Client: The target is a DUF1573 domain-containing protein from Alistipes: MHGSTDTLRFGRLGSGEIAVLRFQLENTSAKPLVILSTQRSCGCISLDHDAQPLAPGQARTLEMTFDSRGEYGWQLKRMDLILSGARKPLRIFVEADIE

The starting antibody Fv, with heavy (HC) and light (LC) chains each numbered sequentially, is: VH: EVQLVQSGAEVKKPGASVKVSCKASGYTFTSYDIHWVRQAPGQGLEWIGGIYLRPGVPIYRRKFQGRVTMTADTSTSTVYMELSSLRSEDTAVYYCARDDKDGLDYWGQGTLVTVSS VL: DVQVTQSPSSLSASVGDRVTITCRSSQSLDDSNRISNFSWYLHKPGKAPQLLIYEISKRASGVPDRFSGSGSGTDFTLTISSLQPEDFATYYCMQEYLTSYTFGQGTKVEIK

A model of the two together, with the target as the first chain:
Amino acid sequence: MHGSTDTLRFGRLGSGEIAVLRFQLENTSAKPLVILSTQRSCGCISLDHDAQPLAPGQARTLEMTFDSRGEYGWQLKRMDLILSGARKPLRIFVEADIE
Amino acid sequence: EVQLVQSGAEVKKPGASVKVSCKASGYTFTSYDIHWVRQAPGQGLEWIGGIYLRPGVPIYRRKFQGRVTMTADTSTSTVYMELSSLRSEDTAVYYCARDDKDGLDYWGQGTLVTVSS
Amino acid sequence: DVQVTQSPSSLSASVGDRVTITCRSSQSLDDSNRISNFSWYLHKPGKAPQLLIYEISKRASGVPDRFSGSGSGTDFTLTISSLQPEDFATYYCMQEYLTSYTFGQGTKVEIK
Repeated sequence: MHGSTDTLRFGRLGSGEIAVLRFQLENTSAKPLVILSTQRSCGCISLDHDAQPLAPGQARTLEMTFDSRGEYGWQLKRMDLILSGARKPLRIFVEADIE
Repeated sequence: EVQLVQSGAEVKKPGASVKVSCKASGYTFTSYDIHWVRQAPGQGLEWIGGIYLRPGVPIYRRKFQGRVTMTADTSTSTVYMELSSLRSEDTAVYYCARDDKDGLDYWGQGTLVTVSS
Repeated sequence: DVQVTQSPSSLSASVGDRVTITCRSSQSLDDSNRISNFSWYLHKPGKAPQLLIYEISKRASGVPDRFSGSGSGTDFTLTISSLQPEDFATYYCMQEYLTSYTFGQGTKVEIK
């Protein structure tokens, strides 16, 4: 299922913390995979990426950053990765409980 | 092939609640989101909210926050919208619709909810 | 709160006419870093709405090529190049912005 493995749970954070979670992006297709762009629901999340192609069958570790300044309570954010050769973006959800 | 089938019309009194169901078929249920849209008599379309089926989390229009609950049952491929503290202005046809960035591409047949005293 | 203003609210046209419907959003879609989208729907009385255009300009499956969408920033347009009798309906634009959806108020197209 495309997108089903893509919830990053930061857990409990103090307001003002900047947290990072690592995850794997795997190319399960037969063609090189490129992250063309990202779109997000909040400026509080970011993902550094480059334009280097990911070969078929290979995986790359990426870092999601969550900046909790100005947030409180339970939070759900969404980042869409626009991928080469894909009709639909890869959706990554970011979940945190900010105190 | 893709179908969204909604529960039947409802008549409710002010202050009551209504729960409308939307059963999906013909596709992988958890690969798409479901949104709810209503149309009151003589009015345009109004988005109420939606539910991300992965991870099973709803997002509501602020106007409805506190009065609406959206849930899903993956075992029956069914989503529910419950609207509480009904008022006469909640009289409308309520639609469920499927979405995954290709717009709201398939819609249910609509459920008329009438709120009258 | 995103506001989407659709114009005109109604129009009358003859079969074969070019029809143009516009929507203006209070929120620009030019920021490529934000989740945003723009789509168009057709709605006939007694029927469910039907998707016509998604991602500003892409036609949904089965939609005739006389329907086209364009726009950027805050201004978006649906064009029907040669109006047909079955195009008599109310048309709605919809903007997705940061996971929230907003419909325009609708444009009723009447065949004269």

Consultant: All structures and outcomes here are computed predictions, untested by experiment.

Client: The first variant has P to K at HC position 55, where proline rests against target F93. How would you characterise the outcome?

Consultant: Predicted binding is impaired. The complex cannot be placed reliably, but a flexible, charged lysine probably suits that aromatic neighbour less than a compact proline does.

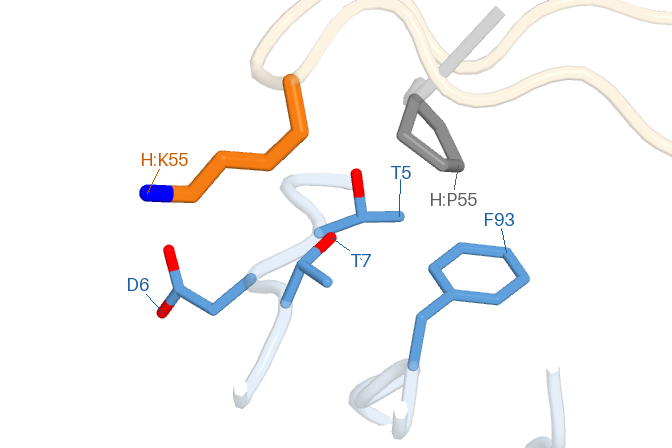
P to K at HC position 55, with the old side chain gray, the new one orange, and target T5, D6, T7 and F93 blue. In every panel, a dashed line is a polar contact in that particular model; the description keeps to bonds found in a majority of the models.

Client: HC D33 forms a salt bridge with target R91. D to I at position 33 would impair recognition. True?

Consultant: True, as modelled. The new contacts are uncertain, but isoleucine cannot pair with arginine's charge, which likely explains the loss.

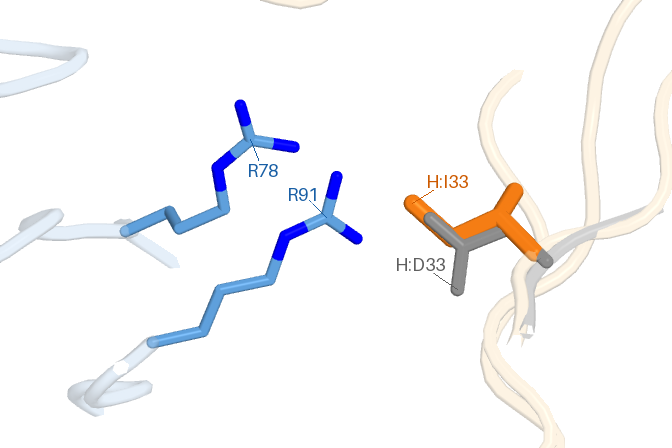
D to I at HC position 33, overlaid on the earlier pose beside target R78 and R91.

Client: Take D to S at HC position 33, K to Y at HC position 101 and T to S at LC position 99. D33 pairs with target R91, K101 touches target P89 near R78, and T99 grazes target S41 and R78. Tighter or looser?

Consultant: Looser, in the prediction, with no dependable structure. Losing the aspartate again may matter, though three replacements share the result. The start remains the best design so far.

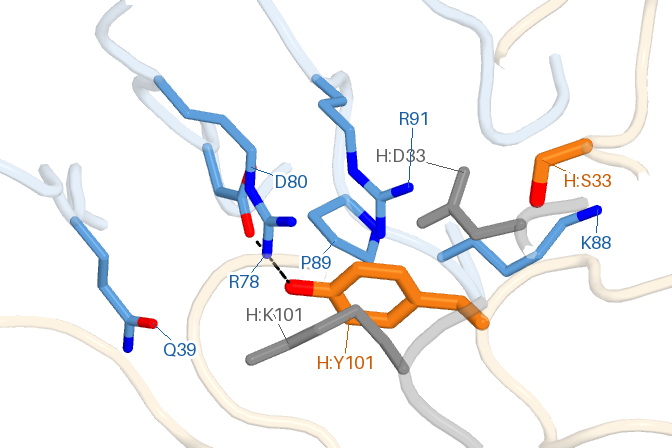
K to Y at HC position 101 and D to S at HC position 33, with target R78, P89 and R91.

Client: HC V57 lies against target W74 and L76. What does V to R at position 57 do?

Consultant: It improves predicted binding and is carried forward. Arginine keeps both contacts and adds a salt bridge to target E95, while HC Y52 gains packing against target R78. The longer side chain seems to cover the hydrophobic patch and reach the acid beside it.

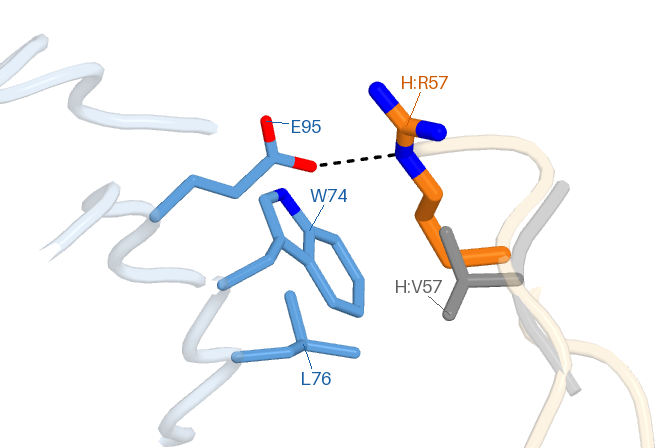
V to R at HC position 57, with target W74, L76 and E95.

Client: Next come R to F at HC position 57, K to F at HC position 101 and R to N at LC position 34. R57 has those contacts, K101 now pairs with target D80 while still beside P89 and R78, and R34 brushes target Q39 and R40. Is it true that recognition would suffer?

Consultant: Not true; it is predicted to improve, making this the best design so far. HC F57 contacts target T7, W74, L76, F93 and E95, and HC F101 lies against target K88, P89 and R91. LC N34 stays peripheral, LC T99 settles against target R78, and HC R54 loses a salt bridge to target D6. Replacing a positive charge near target R78 with a ring may help, but this variant cannot assign credit.

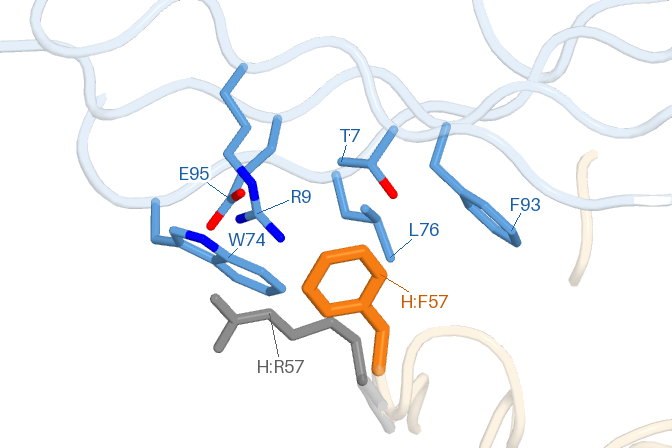
R to F at HC position 57, with target T7, W74, L76, F93 and E95.

Client: Tighter or looser after F to D at HC position 101, where the ring meets target K88, P89 and R91?

Consultant: Far looser, by prediction, and without a reliable pose. Despite their positive charges, the target's lysine and arginine apparently offer their hydrocarbon stems for packing, which a small acid serves poorly.

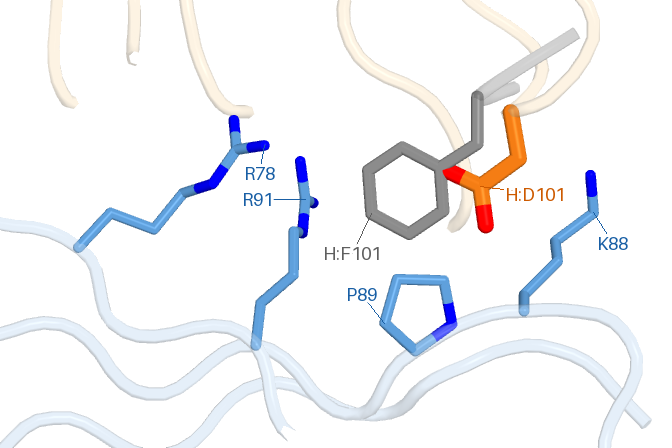
F to D at HC position 101, overlaid on the earlier pose beside target R78, K88, P89 and R91.

Client: HC F57 touches target T7, W74, L76, F93 and E95. Characterise binding after F to R at position 57.

Consultant: Essentially unchanged in the model, so F57 stays. Arginine contacts target W74 and L76 and pairs with E95, and HC R54 regains its bridge to target D6. Charge pairing seems to offset the narrower packing. The earlier three-part gain therefore probably comes from HC position 101 or LC position 34, with the contacts favoring the former.

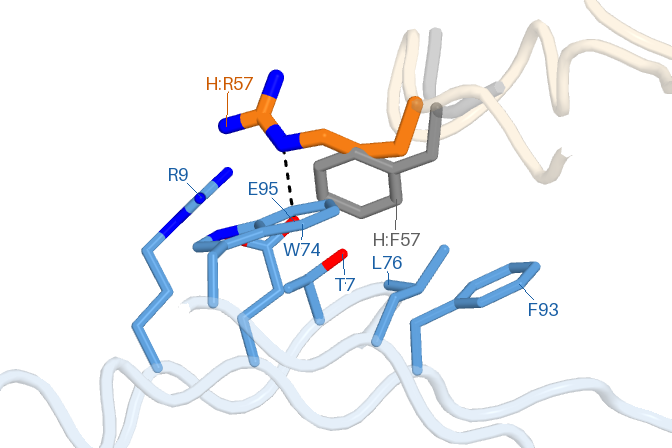
F to R at HC position 57, with target T7, W74, L76, F93 and E95.

Client: Combine F to R at HC position 57, F to Y at HC position 101 and L to G at LC position 98. Both rings sit as described, and L98 touches target S41. This would impair recognition. True?

Consultant: True, according to the prediction. HC R57 pairs with target E95 but misses W74, HC Y101 loses target K88, LC G98 hardly reaches target S41, and LC T99 loses its packing on target R78. Since arginine alone is neutral, the other replacements are the likelier causes.

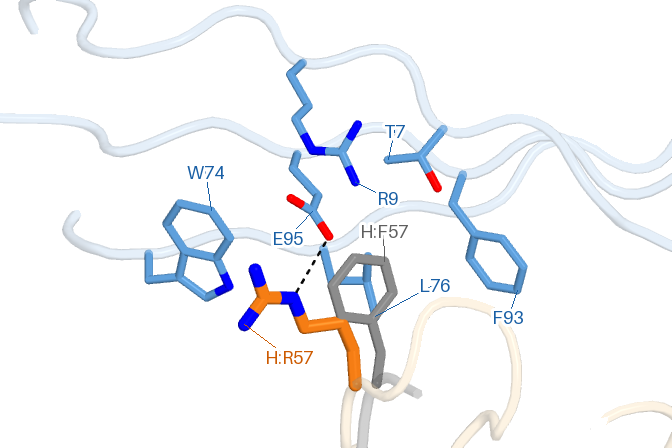
F to R at HC position 57, shown among target W74, L76, F93 and E95.

Client: On LC, take I to Y at position 35, L to S at position 98 and T to Q at position 99. I35 nestles among target Q39, R40, S41, R78 and D80, with a backbone hydrogen bond to R40. L98 touches target S41, and T99 target R78. Tighter or looser?

Consultant: Much looser is the expectation. No trustworthy pose emerges. Tyrosine may crowd the isoleucine's niche, but its effect cannot be separated from the others.

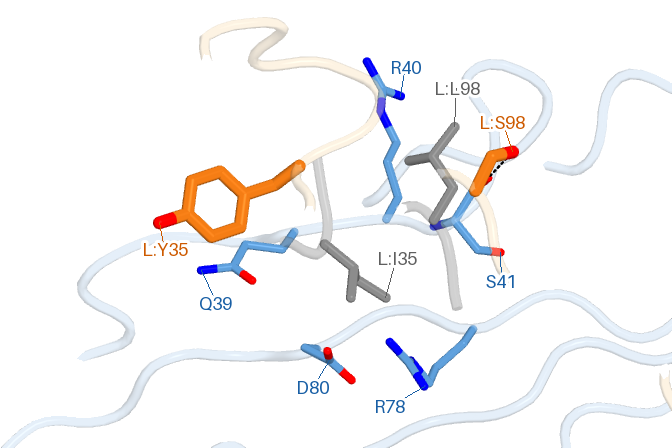
I to Y at LC position 35 and L to S at LC position 98, with target Q39, R40, S41, R78 and D80.

Client: On HC, consider Y to F at position 52, R to I at position 54 and D to Q at position 102. Y52 contacts target L76, R78, R91 and F93, hydrogen bonding to R78. R54 skims target R91 and F93, and D102 pairs with target R87. What is the outcome?

Consultant: Severely impaired predicted binding, with the new contacts unresolved. Removing both the tyrosine hydroxyl and the aspartate's charge plausibly deprives two target arginines of partners, though neither loss is isolated.

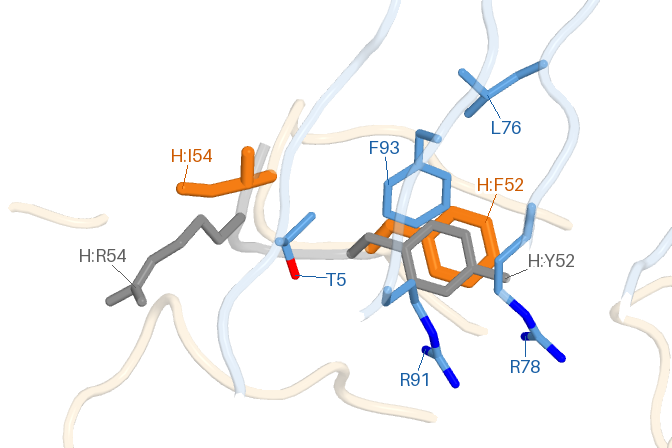
Y to F at HC position 52 and R to I at HC position 54, with target L76, R78, R91 and F93.

Client: HC D100 forms salt bridges with target R87 and K88. Would D to Y at position 100 impair recognition?

Consultant: No; modelled recognition improves, and this becomes the best design so far. Y100 packs against target K88 and R91. HC F101 gains target D80, while HC F57 loses target F93. A ring along those long side chains seems worth more than the salt bridges, perhaps because HC D102 still supplies a negative charge nearby.

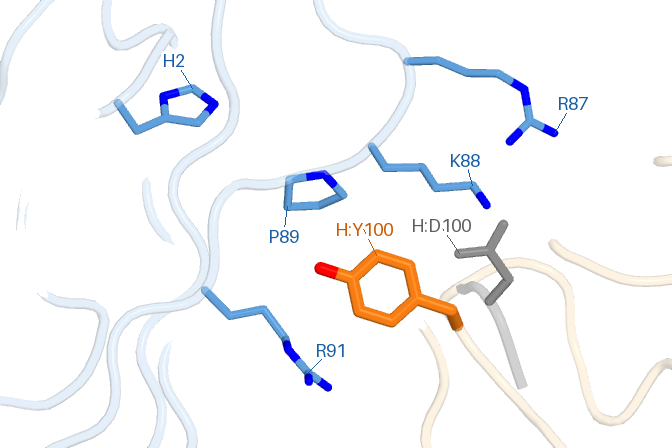
D to Y at HC position 100, with target R87, K88, P89 and R91.

Client: LC Y54, in the framework, hydrogen bonds to target R87. Tighter or looser after Y to S at position 54?

Consultant: Neither, really, in the prediction, so Y54 is retained. Serine makes no consistent target contact, suggesting that this hydrogen bond contributes little.

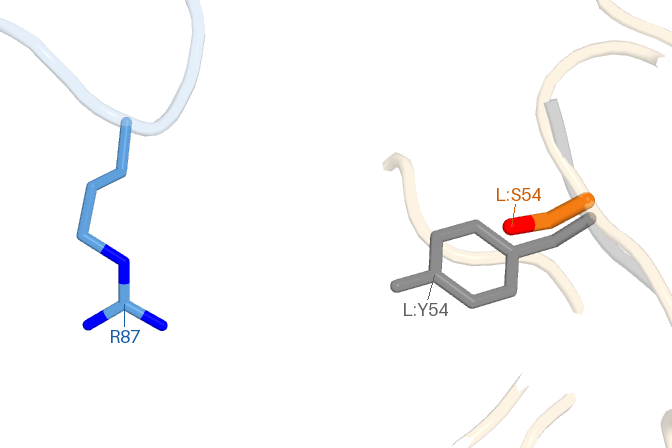
Y to S at LC position 54, with target R87.

Client: Characterise Y to D at HC position 100, F to Y at HC position 101 and L to K at LC position 98 together. Y100 touches target K88 and R91, F101 those plus target D80 and P89, and L98 target S41.

Consultant: Computed binding is impaired. HC D100 pairs with target R87 and K88, HC Y101 keeps only target K88 and P89, and LC K98 still meets target S41. HC Y52 loses target L76, HC F57 trades target E95 for F93, and HC D102 loses its bridge to target K88. Undoing the favorable tyrosine at position 100 likely explains part of the decline.

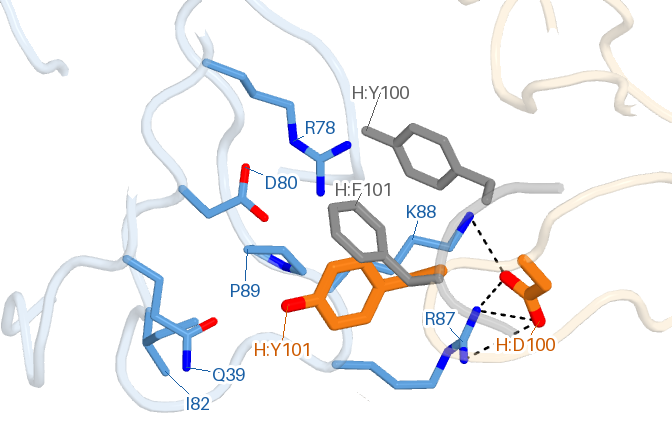
F to Y at HC position 101 and Y to D at HC position 100, with target D80, R87, K88 and P89.

Client: HC F101 contacts target D80, K88, P89 and R91. F to Q at position 101 would impair recognition. True?

Consultant: True, and the predicted loss is large, with no credible pose. As with aspartate, a polar side chain apparently cannot stand in for the ring's broad nonpolar face.

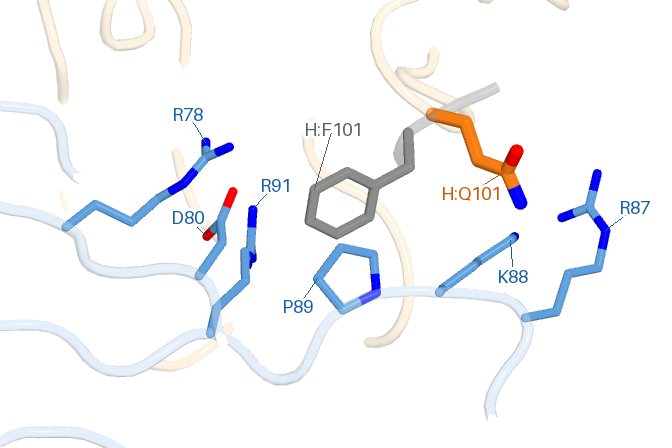
F to Q at HC position 101, overlaid on the earlier pose beside target D80, K88, P89 and R91.

Client: Take Y to I at HC position 52, F to Y at HC position 57 and E to G at LC position 96. Y52 contacts target L76, R78, R91 and F93; F57 covers target T7, W74, L76 and E95; E96 pairs with target R78. Tighter or looser?

Consultant: Far looser, as computed, and the arrangement is uncertain. Target R78 would lose both a hydrogen bond and a salt bridge, a plausible cause, though no single replacement can be blamed.

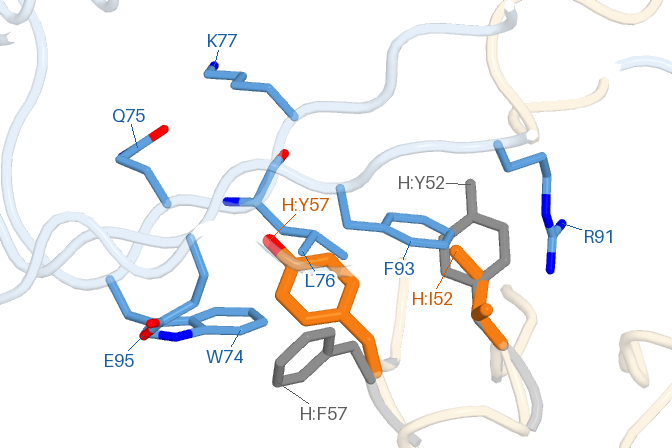
F to Y at HC position 57 and Y to I at HC position 52, overlaid on the earlier pose beside target W74, L76, R91, F93 and E95.

Client: Which design is best overall?

Consultant: The one carrying HC F57, Y100 and F101 with LC N34. Its interface is confidently modelled, and its predicted binding is far better than the start's: VH: EVQLVQSGAEVKKPGASVKVSCKASGYTFTSYDIHWVRQAPGQGLEWIGGIYLRPGFPIYRRKFQGRVTMTADTSTSTVYMELSSLRSEDTAVYYCARDYFDGLDYWGQGTLVTVSS VL: DVQVTQSPSSLSASVGDRVTITCRSSQSLDDSNNISNFSWYLHKPGKAPQLLIYEISKRASGVPDRFSGSGSGTDFTLTISSLQPEDFATYYCMQEYLTSYTFGQGTKVEIK

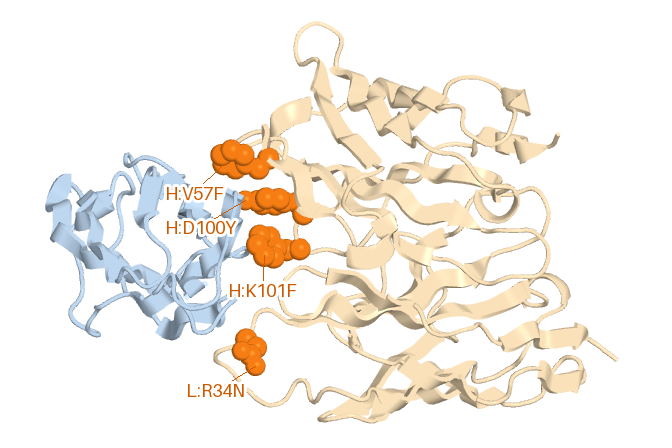
The whole final complex, with the target pale blue, the binder pale orange and side chains that differ from the start as orange spheres.

Client: What does this target want from a binder?

Consultant: The predictions favor aromatic rings against target K88, P89 and R91: tyrosine at HC position 100 and especially phenylalanine at 101. HC position 57 takes phenylalanine or arginine, spanning target W74, L76 and E95. They also favor keeping HC D33 opposite target R91 and HC P55 against target F93.

HC Y52 and LC E96 around target R78, HC D102 beside target R87 and K88, and LC I35 and L98 near target S41 look worth keeping, though that evidence comes from combined replacements. Avoid aspartate or glutamine at HC position 101, and be wary of tyrosine there, which appears only in combinations that fare worse. This basic surface seems to reward acids at particular sites and nonpolar packing between them.